Designing a minibinder for the DNA translocase FtsK

The target is FtsK from an uncultured Cohaesibacter species, possibly a single domain of it. FtsK is a motor that moves DNA during bacterial cell division.

Target sequence: MASAELNSPAEDRQEDMFQPKEEQATPQCPPSDKVLKIAARAAITSERKASTSFVQRRLNIGYNRAASIIEDLEQEGFISPPNHVGKRQILQSENHPT

The starting design is a helical minibinder of 83 residues: SESAEKIIIILYKEAKKKLGEDHQEFLKYIEEIIKAYSEGKSKKARELLEELKKMKEFLSDENVEAIIEAIIWILSQILEEED

Modelled complex:
Amino acid sequence: MASAELNSPAEDRQEDMFQPKEEQATPQCPPSDKVLKIAARAAITSERKASTSFVQRRLNIGYNRAASIIEDLEQEGFISPPNHVGKRQILQSENHPT
Amino acid sequence: SESAEKIIIILYKEAKKKLGEDHQEFLKYIEEIIKAYSEGKSKKARELLEELKKMKEFLSDENVEAIIEAIIWILSQILEEED
């Protein structure tokens, strides 16, 4: 399978810091929370999923950082608080095309 | 990956809206990076991405710069996934 068996790698099970510890080869290797939130908003809009686990998986970041981003997006009014079954609504999807 | 490309398209549209008629070279570079990636030209895509990173420093609008930086970061991750 050429797409690199994601289910065989331990990336989903590695809950360490996402940033490479000794490899700073990517010049933007720890992006700011502002930048991550912009990416998260786009990911949530693209897939219509507003969960911490989705953000964690899609952006390849740790759970705590994804949860922090989700809480920030809720405070900013982009997504709703979780309802009685834990689902969140997307409140500010891109509906003003230019 | 395909889902990362969708994220980039959304961010591209946001950047286009905020840039208006200014700094159109950013949009062109993003388009060429996506094209090079889709054609399997990883080295070309990485070279264009490095140029985009340098160009970013000329942006004065903090919000536009953050959107461009988000695009750069996602592209970096896509290109890092290639062998």

The site on the target is mostly helical, running from Lys34 to Glu47 and taking in Arg58 and Leu59, with loop residues such as Pro31, Asn60 and Glu94 around it. The binder meets it with its first and fourth helices.

All structures here are computed, and every effect on binding is a judgement drawn from a model's assessment of the interface, with nothing measured. Each trial mutates the best binder so far, called the parent sequence, and is compared with it.

Trial 1. What happens with phenylalanine in place of Trp73, in the binder's fourth helix?

Prediction: The effect is positive, and the mutation is kept. Tryptophan lies against the target's Pro31, Leu36, Leu59 and Ile61, and phenylalanine holds all of these but Ile61. The binder's Ala70 also gains contact with target Ala39, and its Gln77 hydrogen-bonds to the backbone of target Leu59. The smaller ring may let the helix settle better on this nonpolar patch.

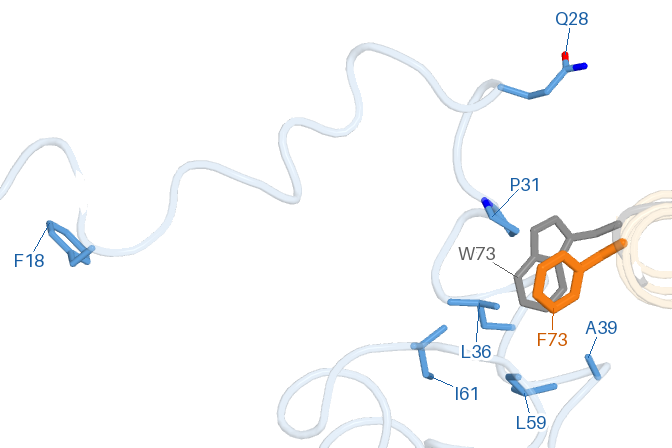
Phenylalanine (orange) in place of Trp73 (gray), with target residues in blue, including Pro31, Leu36, Leu59 and Ile61. These views use one predicted model apiece and draw its polar contacts as dashes; the description keeps to bonds found in a majority of the models.

Trial 2. How does the binder fare with glutamate in place of Leu11, in its first helix?

Prediction: The effect is strongly negative. Leucine rests on the target's Ile38 and Ala42, whereas the variant has no reliable bound structure. Burying a charge against these nonpolar side chains is probably costly.

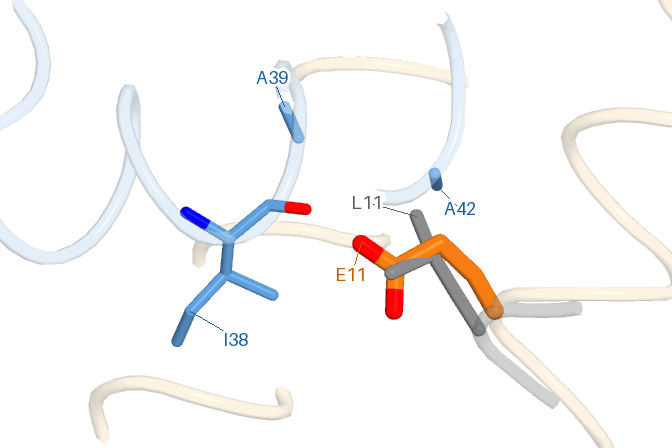
Glutamate in place of Leu11, beside target Ile38, Ala39 and Ala42.

Trial 3. What follows from glutamate in place of Ala4 and tryptophan in place of Gln77?

Prediction: The pair has a large negative effect. Alanine only grazes the target's Arg58, while glutamate forms a salt bridge with it. Tryptophan trades the hydrogen bond to target Leu59 for packing against Arg58, Leu59 and Asn60. These contacts look reasonable and do not explain the loss.

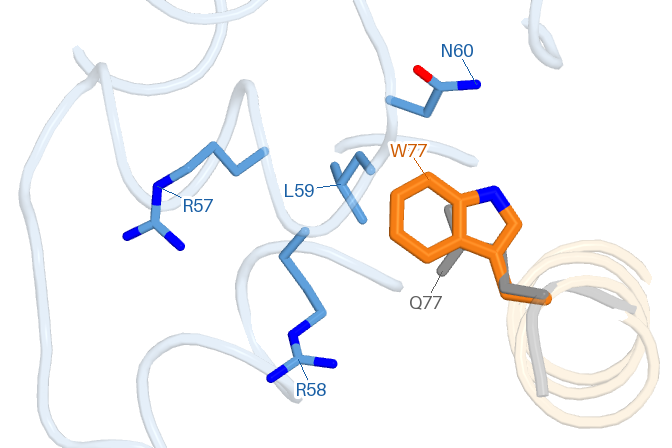
Tryptophan in place of Gln77, near target Arg58, Leu59 and Asn60, with the old binder laid onto the new pose.

Trial 4. What about lysine in place of Glu14 and arginine in place of Lys28?

Prediction: The effect is positive, and both mutations join the parent sequence. Glu14 only brushes the target's Ile38, and in the starting design it lies near the like charge of target Glu94. Lysine forms a salt bridge with Glu94. Position 28, in the second helix, has no lasting target contact either way. The charge reversal is the likelier cause, though it is not tested alone.

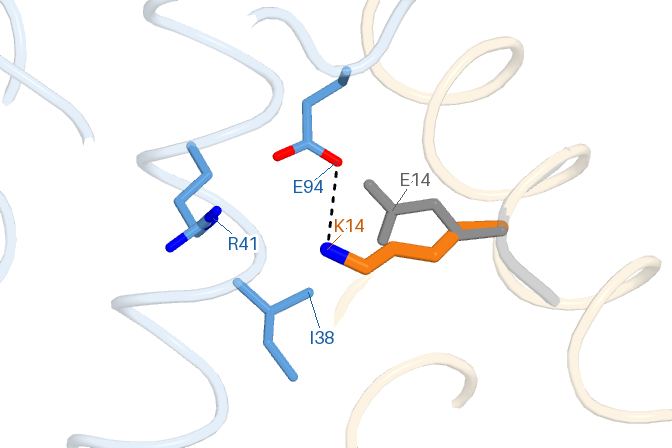
Lysine in place of Glu14, with target Ile38, Arg41 and Glu94.

Trial 5. What does tyrosine in place of Leu11 do?

Prediction: Its effect is strongly negative. Leucine's packing on the target's Ile38 and Ala42 gives way to a complex that cannot be modelled with confidence. Tyrosine offers plenty of nonpolar surface, so its bulk or its hydroxyl may be the obstacle.

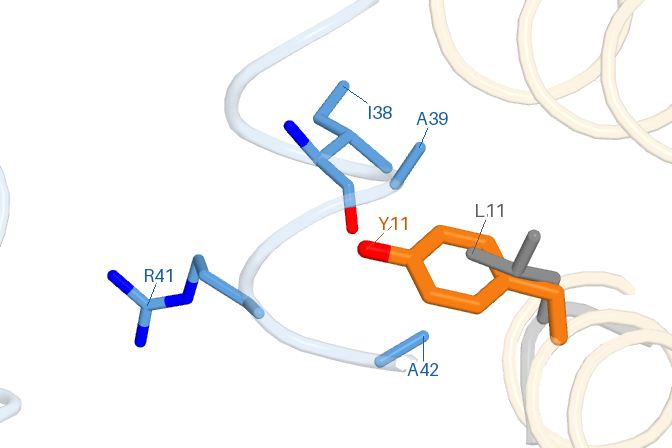
Tyrosine in place of Leu11, laid onto the earlier pose beside target Ile38 and Ala42.

Trial 6. What comes of glycine in place of Ala70 and arginine in place of Phe73?

Prediction: A large negative effect results. In the parent sequence, Ala70 sits on the target's Ile38 and Ala39, and Phe73 on its Pro31, Leu36 and Leu59. The variant has no dependable placement. Glycine removes a methyl group and tends to loosen helices, while arginine brings charge to a greasy patch, so either could be responsible.

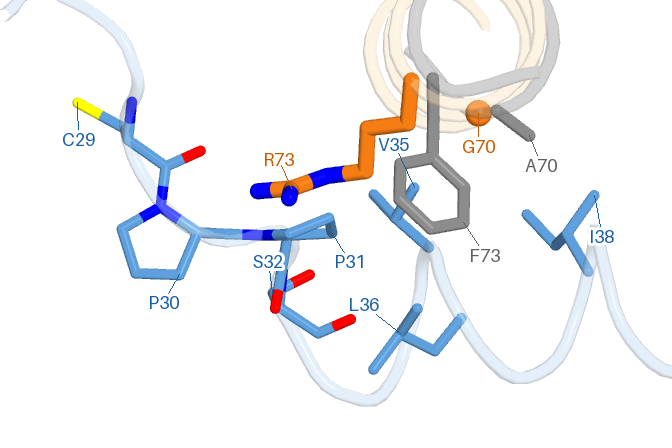
Arginine in place of Phe73 and glycine in place of Ala70, laid onto the earlier pose near target Pro31, Val35, Leu36 and Ile38.

Trial 7. How does arginine in place of Lys6 compare?

Prediction: The effect is about neutral, and the parent sequence stays. Lysine has only glancing contact with the target's Ser46, while arginine reaches its Glu47 to make a salt bridge. At the edge of the site, such a pair may gain little over contact with water.

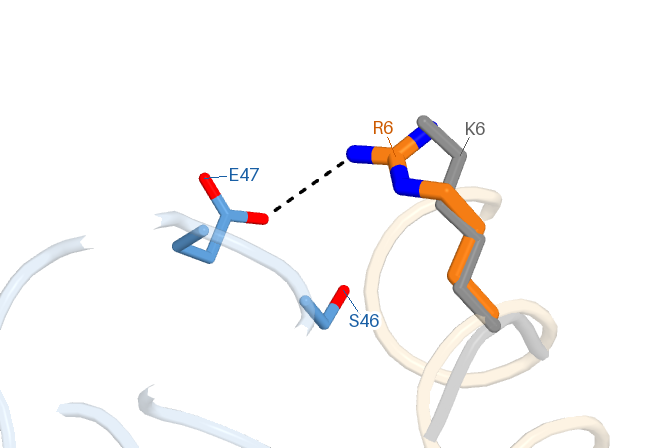
Arginine in place of Lys6, with target Ser46 and Glu47.

Trial 8. What happens with threonine in place of Ser1, at the start of the binder?

Prediction: The effect comes out negative. Neither residue stays in contact with the target, so the contacts offer no explanation.

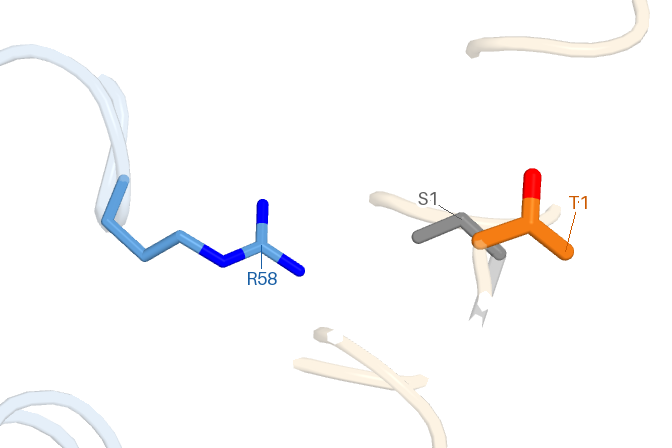
Threonine in place of Ser1, with target Arg58.

Trial 9. What about methionine in place of Lys6 and threonine in place of Leu11?

Prediction: Together their effect is strongly negative. Lys6 scarcely meets the target's Ser46, while Leu11 packs against its Ile38 and Ala42, and the variant yields no trustworthy complex. Threonine, shorter and more polar than leucine, is the main suspect given the other results at position 11, but methionine is not ruled out.

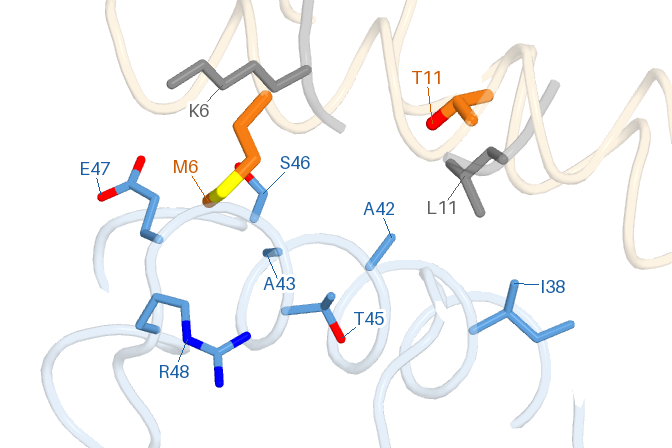
Threonine in place of Leu11 and methionine in place of Lys6, laid onto the earlier pose near target Ile38, Ala42, Ser46 and Glu47.

Trial 10. What follows from leucine in place of Ala4 and methionine in place of Gln77?

Prediction: The pair has a positive effect and is carried forward. Leucine packs against the target's Arg58, which alanine hardly reaches, and methionine swaps the backbone hydrogen bond for packing on target Leu59. The binder's Ser3 and Lys14 gain packing on target Arg58 and Ile38 respectively, while its Ile67 leaves Ile38. Arginine's hydrocarbon stem and Leu59 both plausibly suit nonpolar partners, though the credit cannot be divided between the mutations.

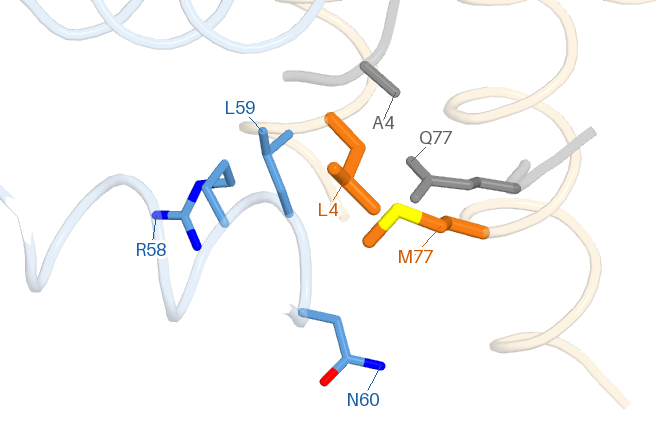
Methionine in place of Gln77 and leucine in place of Ala4, with target Arg58, Leu59 and Asn60.

Trial 11. How does the binder fare with arginine in place of Ile7 and tyrosine in place of Ile10?

Prediction: The effect is negative by a wide margin. Arginine keeps Ile7's contacts with the target's Ala42 and Ala43, but replaces packing on target Arg58 with a nearby like charge. Tyrosine keeps Ile10's contacts with target Ala42 and Thr45 but loses Ser46. The binder's Ser3 and Leu4 also lose Arg58, although its Phe73 gains target Ala39. Repulsion may push Arg58 away, and tyrosine may add to the cost.

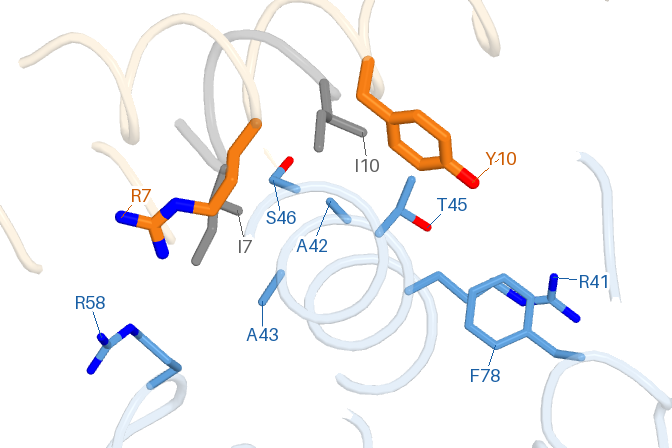
Tyrosine in place of Ile10 and arginine in place of Ile7, near target Ala42, Ala43, Thr45, Ser46 and Arg58.

Trial 12. What comes of proline in place of Ser3 and leucine in place of Ile74?

Prediction: The effect is essentially neutral, so neither is kept. Proline retains serine's packing on the target's Arg58 but loses the hydrogen bond, which suggests that bond is dispensable. Ile74 skims target Ala39 and Leu59, and leucine skims only Leu59. The binder's Ile67 regains target Ile38 as its Lys14 loses that contact.

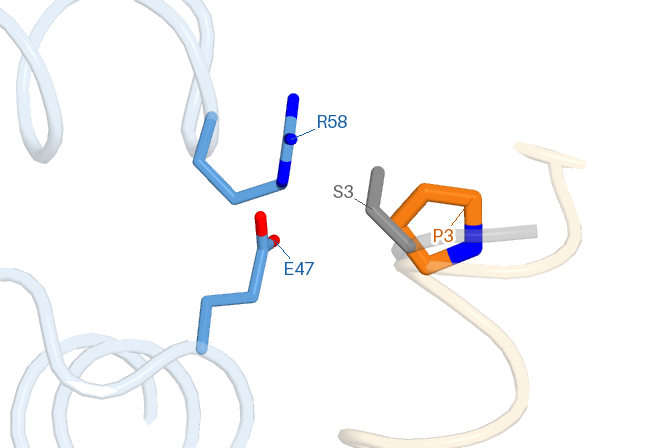
Proline in place of Ser3, with target Glu47 and Arg58.

Trial 13. What about asparagine in place of Glu69 and alanine in place of Met77?

Prediction: Here the effect is strongly negative. Glu69 leans on the target's Val35 and Met77 on its Leu59, but the variant cannot be placed reliably. Both replacements are shorter and may fall short of these partners, and asparagine is also a poorer helix former.

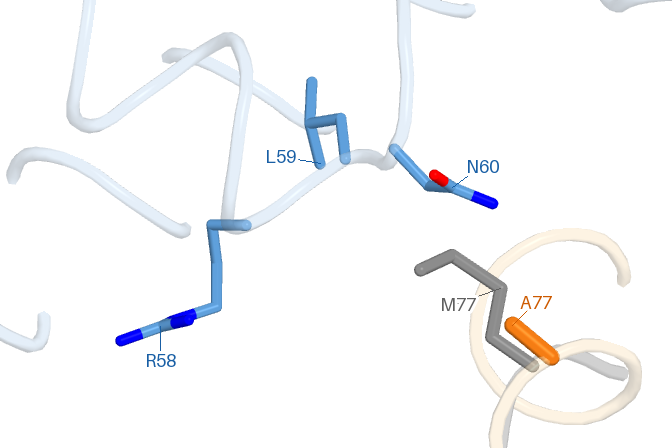
Alanine in place of Met77, laid onto the earlier pose near target Arg58, Leu59 and Asn60.

Trial 14. What happens with phenylalanine in place of Leu11 and tyrosine in place of Lys14?

Prediction: The two have a large negative effect. Both original residues pack on the target's Ile38, with Leu11 also on its Ala42 and Lys14 paired with its Glu94. No convincing complex emerges for the variant. The rings may crowd the space around Ile38, and tyrosine cannot supply the salt bridge.

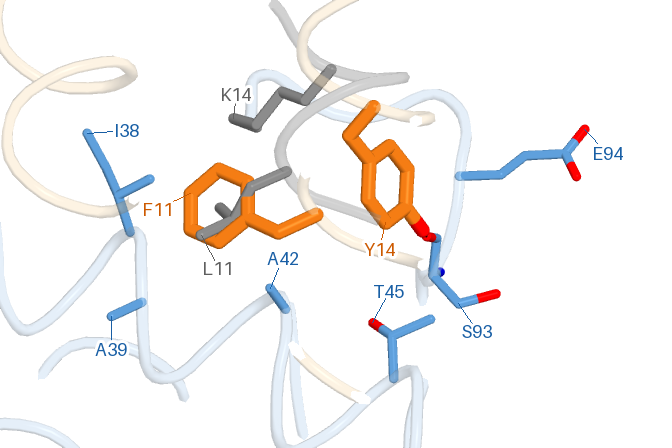
Phenylalanine in place of Leu11 and tyrosine in place of Lys14, near target Ile38, Ala42 and Glu94.

Trial 15. What does asparagine in place of Ala70 do?

Prediction: The effect is strongly negative. Alanine's methyl group sits against the target's Ile38, and with asparagine the bound arrangement becomes uncertain. A larger, polar side chain probably fits poorly where the helices come so close.

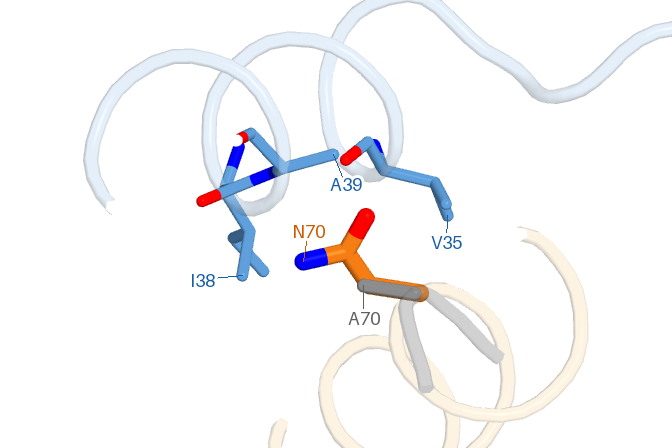
Asparagine in place of Ala70, laid onto the earlier pose beside target Val35, Ile38 and Ala39.

Trial 16. How do aspartate in place of Leu4 and arginine in place of Lys13 compare?

Prediction: Their effect is negative. Aspartate exchanges leucine's packing on the target's Arg58 for a salt bridge, while position 13 only brushes target Asn95 either way. The binder's Ser3 stops packing on Arg58, and its Ile74 gains target Ala39. Together with trial 3, this suggests that an acid at position 4 is no advantage, though both trials include another mutation.

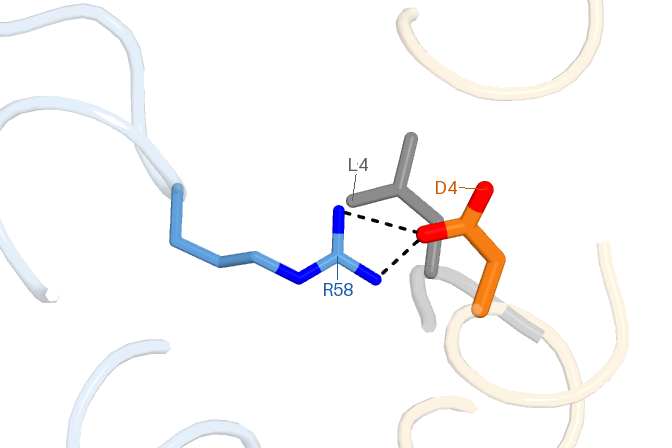
Aspartate in place of Leu4, with target Arg58.

Trial 17. What follows from tyrosine in place of Lys6 and glutamate in place of Ile10?

Prediction: A negative effect follows. Tyrosine, like lysine, hardly meets the target's Ser46. Ile10 covers target Ala42, Thr45 and Ser46, but glutamate keeps only Ala42. The lost packing is the likelier cause, though it is not isolated.

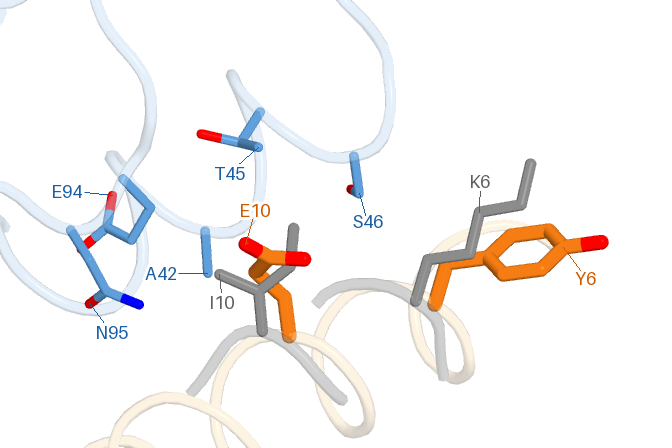
Glutamate in place of Ile10 and tyrosine in place of Lys6, near target Ala42, Thr45 and Ser46.

The best design overall comes from trial 10 and carries Leu4, Lys14, Arg28, Phe73 and Met77. Its interface is modelled with confidence and is predicted to be far better than the starting one.

Final sequence: SESLEKIIIILYKKAKKKLGEDHQEFLRYIEEIIKAYSEGKSKKARELLEELKKMKEFLSDENVEAIIEAIIFILSMILEEED

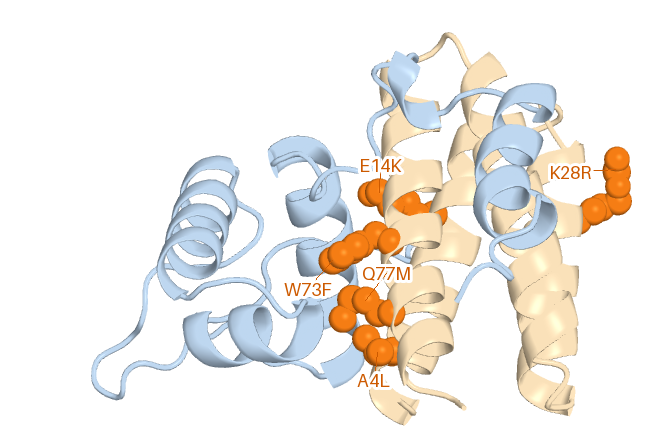
The final complex, with the target pale blue, the binder pale orange and the side chains that differ from the start as orange spheres.

For this target, the predictions favor close nonpolar packing from two helices. In the binder's first helix, Ile7, Ile10 and Leu11 supply medium-sized aliphatic side chains around target Ala42, with Leu11 also meeting target Ile38. In the fourth, the predictions favor a small alanine at 70 against Ile38 and phenylalanine over tryptophan at 73, on the target's Pro31, Leu36 and Leu59. With less certainty, because these mutations come in pairs, they favor leucine at 4 against target Arg58, methionine at 77 against target Leu59, and lysine at 14 facing target Glu94.

The predictions argue against charged, polar or aromatic replacements for the binder's Leu11, and against asparagine at 70. Paired mutations also warn against arginine at 7 or 73, glutamate at 10, and shortening positions 69 and 77 together. A new salt bridge is not enough in itself, since those from binder positions 4 and 6 bring no predicted gain.